The target is a peptidase M23 domain-containing protein from Desulfobacterales bacterium.

Target sequence: MKTVTIKPPWLLGFTRRFISLNQPLMQDFGAWHFQPGMRFQEKAQWWRPGFSRSTPHEGVDFCCFKDKAGELVYLRPGCKIPALFKGRVAALFDDFLGRSLYIVHKDNGCQLSGTIYAHIQPVPEITVGRVVEAGEVVGVTAPQRRSGPLRSHLHLSMCRAAKNVPPPTDWQTIHHLPIELINPFS

Starting minibinder sequence: MSEEEKGKLLRVIRKREGDNVIIILYFRNASGTLYRVETSLSAELYDVDDEDNIDEIISDLLEYLKEHL

Folding the sequences together gives this model.
């Protein structure tokens, strides 16, 4: 008998919904592809070989996948992004490629769990205070900047914070707030 | 292909361990290999008391196992 551990379980549901929402691009989806620099705490800039990030990566980047033939396929601008979990929109702020969306989830008295969706264009209905359901489309991947090497992609962070910690207003302030970033793939 | 040609779910165990719910699937693949598949759900992120939520997760796992194992 062989033993297998699946981590994280949220990725299976997210992937199924992402595939359903983003046809025909995802027609022959095989598996997400993560090169060095796309995972949590990695320091490489996957878009600029030989360069490093100024801080360890705050989450994971969904940029490309291998199809069933093993060919690499990149996401495009306009890929629909489903929310991972039910939650409430706590912040919207600008980032380098688009906007970042911070959703808080289960409240267990003194601590909040959160997800951050970066480099997106939120759908018009997404505003601070909005309750979203798991699988609800919250935005799309933002357009690639016309002269930069950084492709359209989804950046996903997961975090915990004390209930009284204010929502972040940009990615630089996240490093100065008492917000614990966690590995989404654990 | 039929459900049994892709593999068969034999048993599901659900148990609570602290702040987590542990889900264990016993699965036999198309080649007849027996697997014990485990995953953990944090109560902070998942509605672990909603049986429909748990059933959806099990369905996602089973679909993944049939496709990849």
């Amino acid at each position: 008998m062989k033993t297998v551990t699946i981590k994280p379980p949220w990725l299976l549901g997210f992937t199924r919904r992402f595939i359903s929402l983003n046809q025909p691009l995802m027609q022959d989806f095989g598996a997400w592809h993560f090169q060095p620099g796309m995972r949590f705490q990695e320091k490489a800039q996957w878009w600029r070989p030989g360069f490093s990030r100024s801080t360890p990566h705050e989450g994971v980047d969904f940029c490309c996948f291998k199809d069933k033939a093993g060919e690499l396929v990149y996401l495009r601008p306009g890929c629909k992004i489903p929310a991972l979990f039910k939650g409430r929109v706590a912040a919207l702020f600008d980032d380098f490629l688009g906007r970042s969306l911070y959703i808080v989830h289960k409240d267990n008295g003194c601590q909040l769990s959160g997800t951050i969706y970066a480099h997106i264009q939120p759908v018009p209905e997404i505003t601070v205070g909005r309750v979203v359901e798991a699988g609800e489309v919250v935005g799309v991947t933002a357009p690639q900047r016309r002269s930069g090497p950084l492709r359209s992609h989804l950046h996903l962070s997961m975090c915990r914070a004390a209930k009284n910690v204010p929502p972040p207003t940009d990615w630089q302030t996240i490093h100065h707030l008492p917000i614990e970033l966690i590995n989404p793939f654990s | 292909m039929s459900e049994e040609e892709k593999g068969k779910l034999l048993r599901v165990i659900r148990k609570r361990e602290g702040d987590n719910v542990i889900i264990i699937l016993y699965f036999r693949n198309a080649s007849g290999t027996l697997y014990r598949v485990e995953t953990s759900l944090s109560a902070e992120l998942y509605d672990v008391d909603d049986e429909d939520n748990i059933d959806e997760i099990i369905s996602d796992l089973l679909e993944y196992l049939k496709e990849h194992l």

All structures and binding outcomes here are computed predictions, not measurements.

Design 1: What happens when the starting binder receives E38Y, A43K, E56Y and E63R? E38 forms backbone hydrogen bonds with target V4 and I6, and E56 forms salt bridges with target R16 and R17. A43 and E63 only graze target K106 and R16, respectively.

Result: Predicted affinity decreases sharply, with no reliable pose, so the starting binder stays. Removing acids and adding an arginine near the target's arginines may be unfavorable, but no single edit can be blamed.

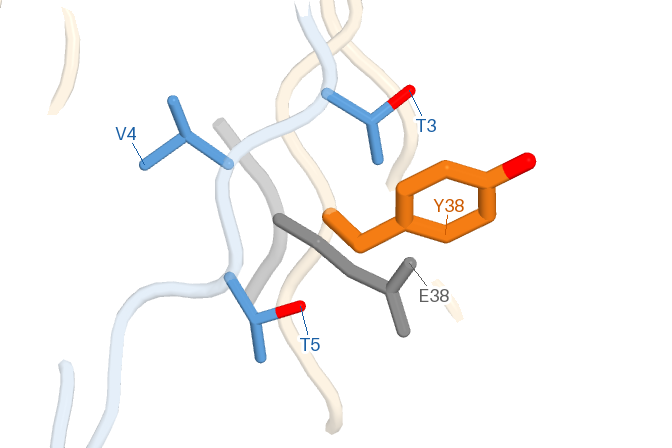
E38Y beside target T3, V4 and T5, with the old side chain gray, the new one orange and target residues blue. Here and below, any dashes link polar atoms that lie close in one sampled model; a bond that most other predictions lack is treated as absent in the text.

Design 2: What do S40D and E44K do to the starting binder? S40, on the third strand, brushes target P9. E44, in the following loop, hydrogen-bonds to target N108 and S113.

Result: The modelled interaction gets stronger, and both edits carry forward. D40 forms a salt bridge with target K7. K44 forms one with target E180, lies against R160 and makes a backbone hydrogen bond to S113. Binder Y46 also gains packing against target W10. Better charge matching is a plausible reason.

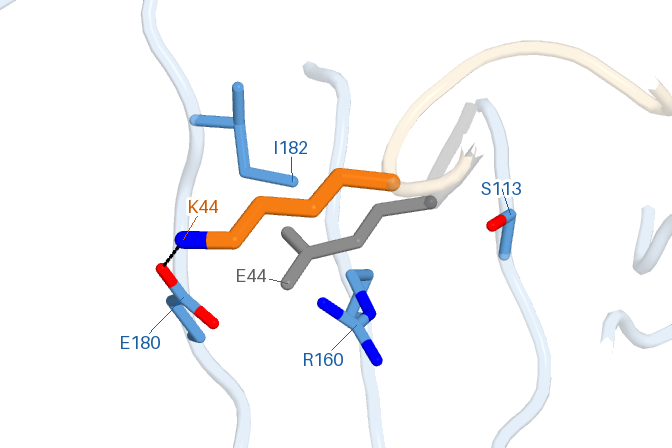
E44K with target S113, R160, E180 and I182, the old binder superimposed on the new pose.

Design 3: How does the best design so far respond to R36Y, D40E, D47L and Y64E? R36 rests on target M1 and pairs its backbone with K2 and V4. D40 bridges to target K7, D47 lies against target K106, and the helix residue Y64 covers target I6 and L12.

Result: The modelled interaction gets much weaker, no dependable pose emerges, and the edits are dropped. A charged glutamate seems ill suited to the greasy I6 and L12 patch, though the other edits may contribute.

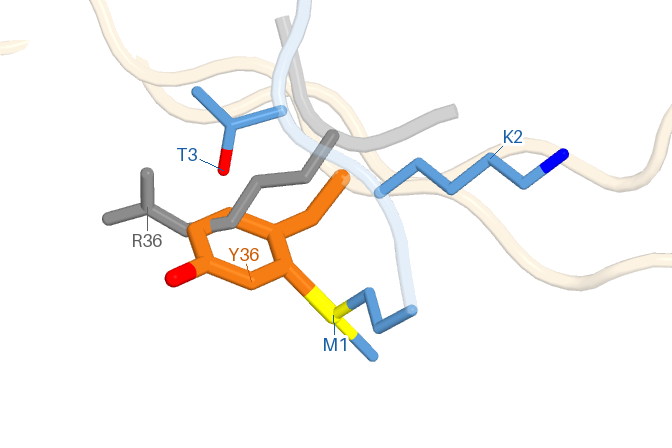
R36Y near target M1, K2 and T3.

Design 4: What follows from the loop edits S42K and L45I? S42 has no lasting contact with the target, while L45 touches target M158.

Result: Predicted affinity increases, making this the best design so far. I45 reaches target F85 and I182 as well as M158. K42 rests against target S186 but approaches the like-charged K7, and binder D40 loses its salt bridge to K7. Isoleucine's fuller hydrophobic packing may outweigh those costs, although neither edit is tested alone.

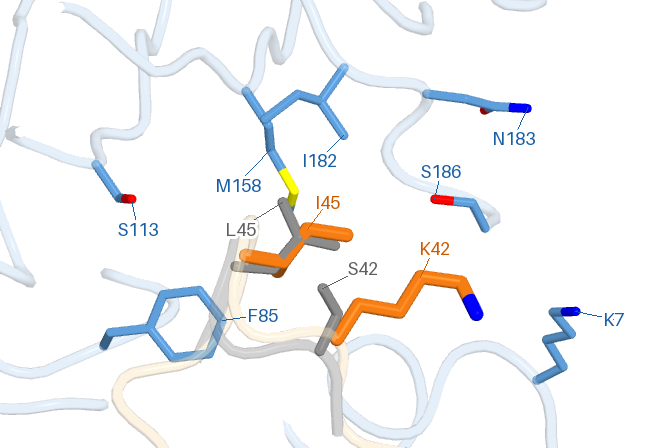
L45I and S42K among target K7, F85, S113, M158, I182, N183 and S186.

Design 5: What is the effect of Y26S, L34R, E63D and Y64F? The strand residues Y26 and L34 both contact target M1, and L34 pairs its backbone with target K2. E63 grazes target R16, and Y64 lies over target I6 and L12.

Result: There is a large decrease in predicted affinity and no trustworthy pose, so none is kept. A small serine and a charged arginine may strip the hydrophobic cover from target M1, but the helix edits cannot be cleared.

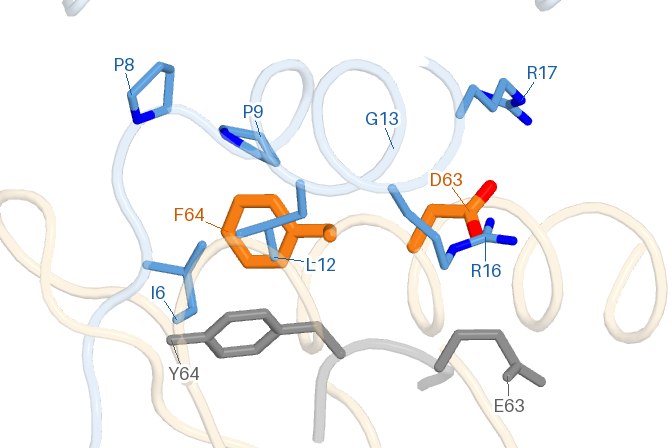
Y64F and E63D near target I6, L12, G13, R16 and R17, the variant overlaid on the earlier design's pose.

Design 6: How do the loop edits A43K and D47N fare? A43 makes a backbone hydrogen bond to target K106, and D47 sits against the same lysine.

Result: The modelled interaction gets weaker, and Design 4 stays. K43 now touches target N108, while N47 hydrogen-bonds to the backbone of target K106. Binder K42 and K44 also lose close approaches to like charges, which ought to help, so the contacts do not readily explain the decrease.

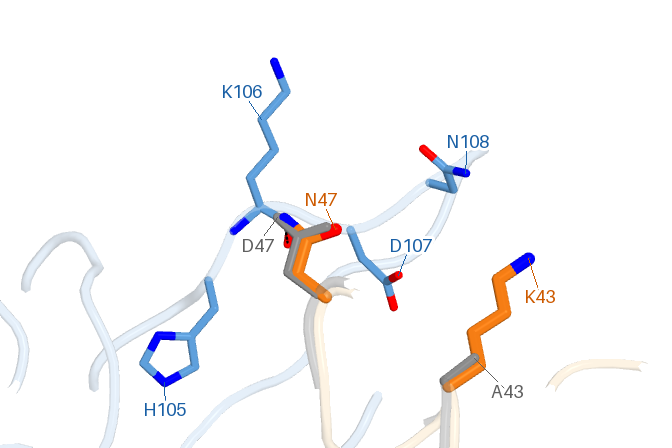
A43K and D47N beside target H105, K106, D107 and N108.

Design 7: What comes of V37Q and Y46F? V37, on the third strand, lightly touches target V4 and I6. Y46 nestles against target P9, W10 and F85 and hydrogen-bonds to the W10 backbone.

Result: Predicted affinity decreases steeply, the binder cannot be placed with confidence, and both edits are discarded. Phenylalanine lacks the hydroxyl that probably makes that hydrogen bond, and glutamine puts a polar group beside hydrophobic residues. Either could be responsible.

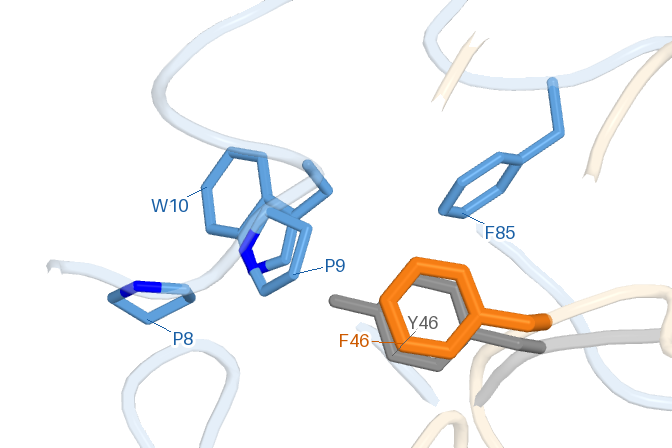
Y46F next to target P8, P9, W10 and F85.

Design 8: Where do L41F and E56P lead? In the best design so far, the strand residue L41 just reaches target P9, and the helix residue E56 just reaches target A134.

Result: The modelled interaction becomes far weaker, so neither edit stays. F41 packs against target P9 and P56 against A134, and binder D40 regains its salt bridge with target K7, but binder Y46 loses contact with P9. The larger ring may displace Y46, or proline, which lacks a backbone NH, may disturb the helix.

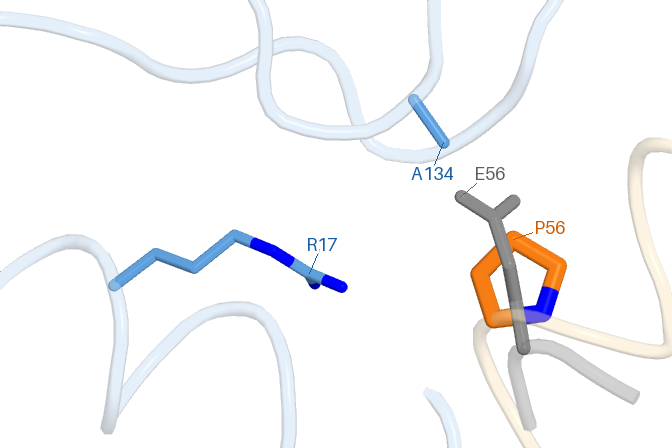
E56P near target R17 and A134.

Design 9: What do T39V and I45R change? T39 hydrogen-bonds to the backbone of target I6 and contacts I6 and P9. I45 sits among target F85, M158 and I182.

Result: A large decrease in predicted affinity leaves no credible pose, and Design 4 remains. Valine has threonine's shape without its hydroxyl, while arginine brings charge into a hydrophobic site near target R160. Both are plausible causes.

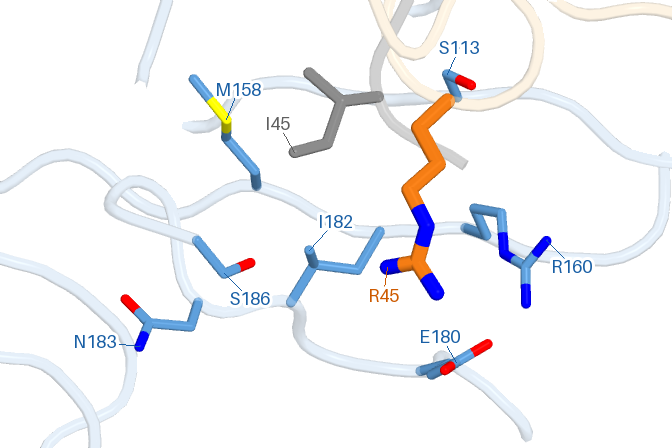
I45R among target S113, M158, R160, E180, I182, N183 and S186.

Design 10: How does the binder respond to Y26F, D40A, N53M and L61I? Y26 contacts target M1, and D40 skims target P9. On the helix, N53 skims target F85 and L61 contacts target I6.

Result: Predicted affinity increases, and this becomes the best design so far. M53 packs against target F85, while F26, A40 and I61 keep their predecessors' contacts. Binder V37 settles onto target V4 and I6, though binder D60 loses a salt bridge with target R17. Added hydrophobic packing probably helps, but the credit cannot be divided among the edits.

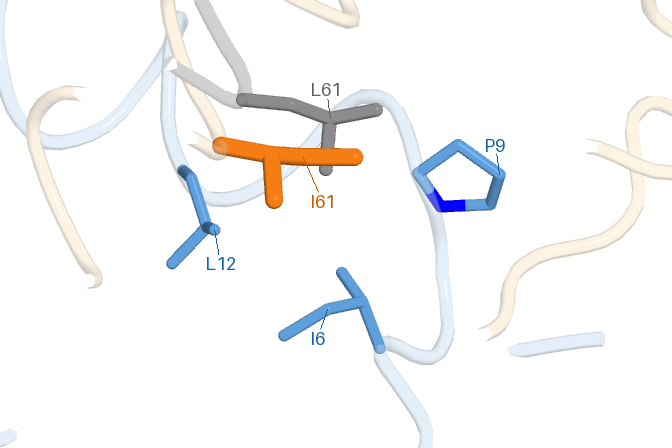
L61I beside target I6, P9 and L12.

Design 11: What happens with K6R and T33E? Binder K6, in a loop, has no persistent target contact. T33, on the third strand, lies against target K2.

Result: Predicted affinity is about the same, and the edits are not kept. E33 forms a salt bridge with target K2, binder I61 gains contact with target L12, and R6 stays unengaged. The new charge pair may be too exposed to water to add much.

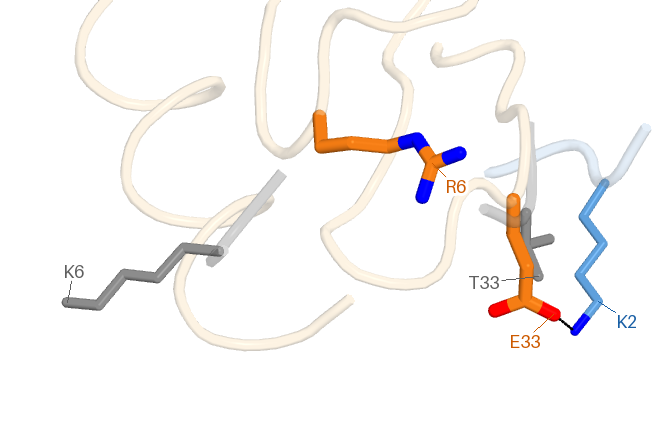
T33E and K6R, with target K2.

Design 12: What do A43K and D47N do when applied to Design 10? As before, A43 bonds to target K106 through its backbone, and D47 leans on that lysine.

Result: The modelled interaction is essentially unchanged, so Design 10 stays. Both new residues keep those contacts, and binder D60 regains its bridge to target R17. However, binder I45 loses target F85, and Y46 loses its packing and hydrogen bond with target W10. The contrast with Design 6 suggests that this pair's effect depends on the surrounding sequence.

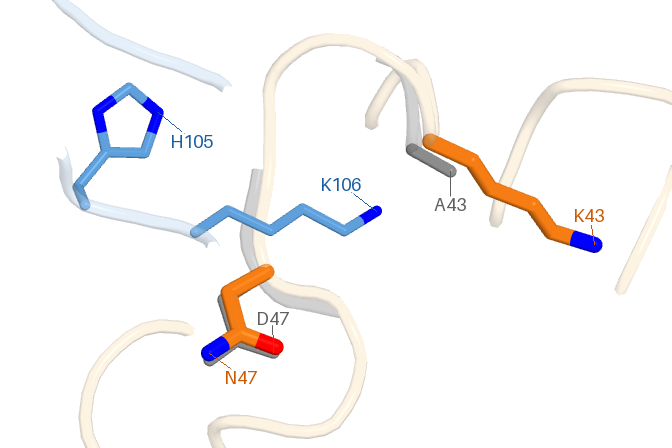
D47N and A43K by target H105 and K106.

Design 13: What is the effect of K8E and D55Q? Neither binder K8, on the first strand, nor D55, on the helix, touches the target consistently.

Result: Predicted affinity holds about level, and neither edit is adopted. Binder D60 bridges to target R17, but E8 and Q55 remain out of steady contact, which likely explains why their changes in charge matter little.

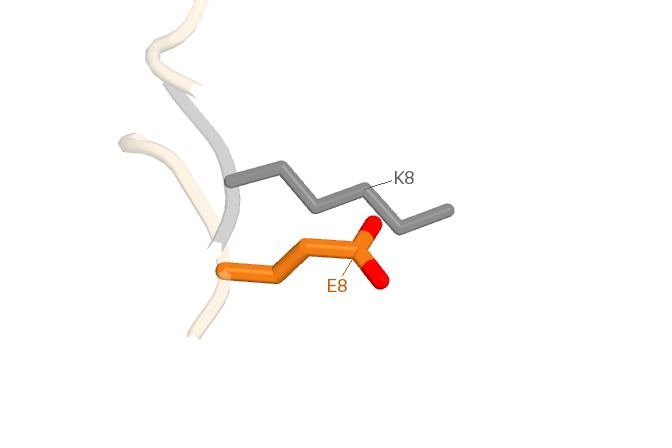
K8E, with no target residue close enough to be drawn.

Design 14: How do F27Y and A43K fare together? F27, on the second strand, makes no stable target contact, while A43 has its backbone hydrogen bond to target K106.

Result: The modelled interaction keeps roughly the same strength, and Design 10 is retained. Neither Y27 nor K43 engages the target steadily, while binder I61 picks up target L12. The lost bond may be minor, or offset by that packing.

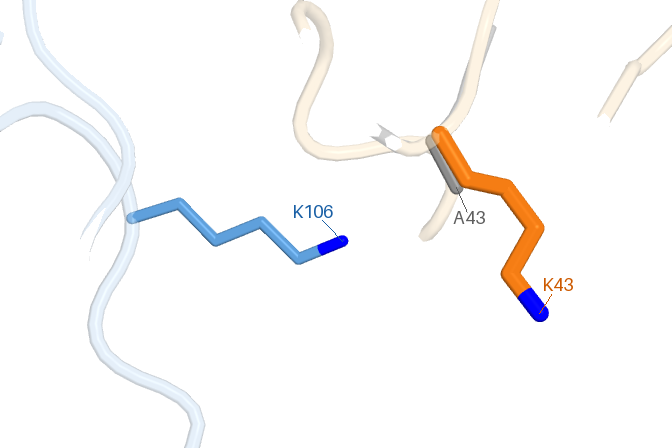
A43K near target K106.

Design 15: What if A43K is paired with E56S? A43 bonds to target K106 through its backbone, and E56 forms a salt bridge with target R17.

Result: Predicted affinity shows no clear change, so the pair is set aside. K43 keeps the backbone bond. S56 loses touch with the target, but binder D60 takes up R17, suggesting that one helix acid can stand in for another.

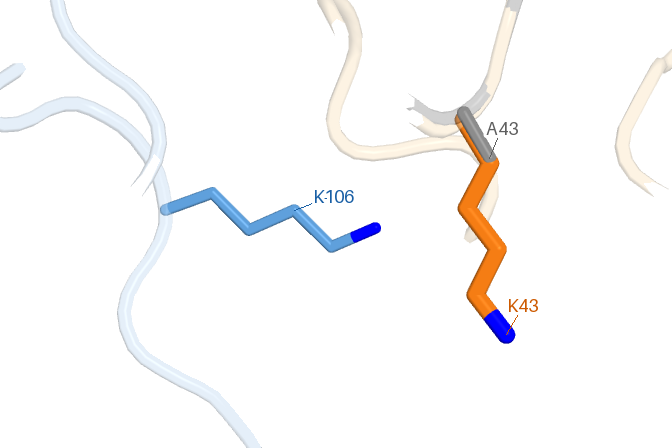
A43K alongside target K106.

Design 16: What follows from D47N and I54V? D47 rests against target K106, and the helix residue I54 has no regular target contact.

Result: The modelled interaction is about as strong as before, and the edits are left out. N47 still rests on target K106, V54 stays off the interface, and binder D60 bridges to target R17. Position 47 does not appear to need a negative charge in this design.

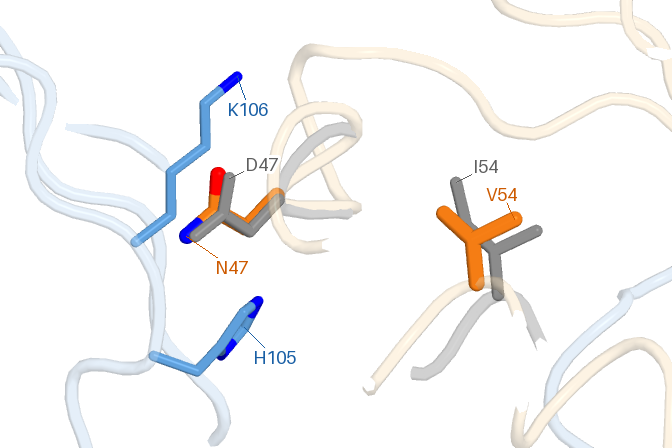
D47N and I54V, with target H105 and K106.

The overall best is Design 10, with a confidently modelled interface and far higher predicted affinity than the start. It carries Y26F, S40A, S42K, E44K, L45I, N53M and L61I.

Final sequence: MSEEEKGKLLRVIRKREGDNVIIILFFRNASGTLYRVETALKAKIYDVDDEDMIDEIISDILEYLKEHL

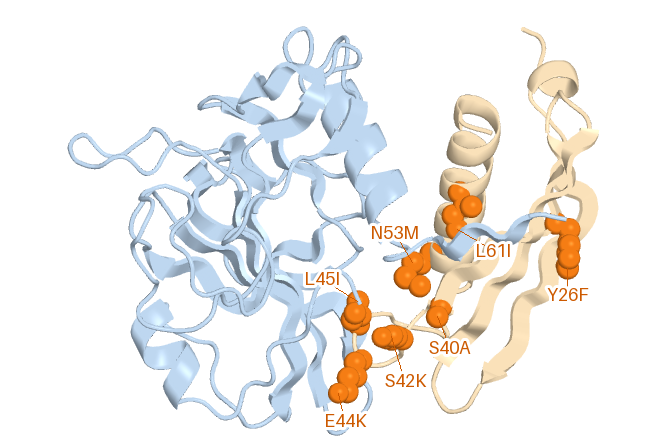
The whole final complex, target pale blue and binder pale orange, with side chains that differ from the start as orange spheres.

The predictions favor a binder strand that pairs, through the backbones of positions 34, 36 and 38, with target K2, V4 and I6. Hydrophobic side chains surround it: binder F26 and L34 on target M1, Y35 and V37 on target V4, and I61 and Y64 on the target's I6 and L12 patch. Binder T39 adds a hydroxyl for the I6 backbone.

In the loop, they favor a lysine at 44 for target E180, a branched hydrophobic residue at 45 for target F85, M158 and I182, and a tyrosine at 46 for target P9 and W10. On the helix, they favor methionine at 53 against target F85 and acids among positions 56, 60 and 63 facing target R16 and R17.

Since edits always come in groups, the things to avoid are inferences: charged or polar side chains at binder positions 34, 37, 45 and 64, loss of the hydroxyls at 39 and 46, a small residue at 26, a bulky ring at 41, and proline within the helix. Edits away from the interface, or an extra salt bridge to target K2, bring no clear predicted gain.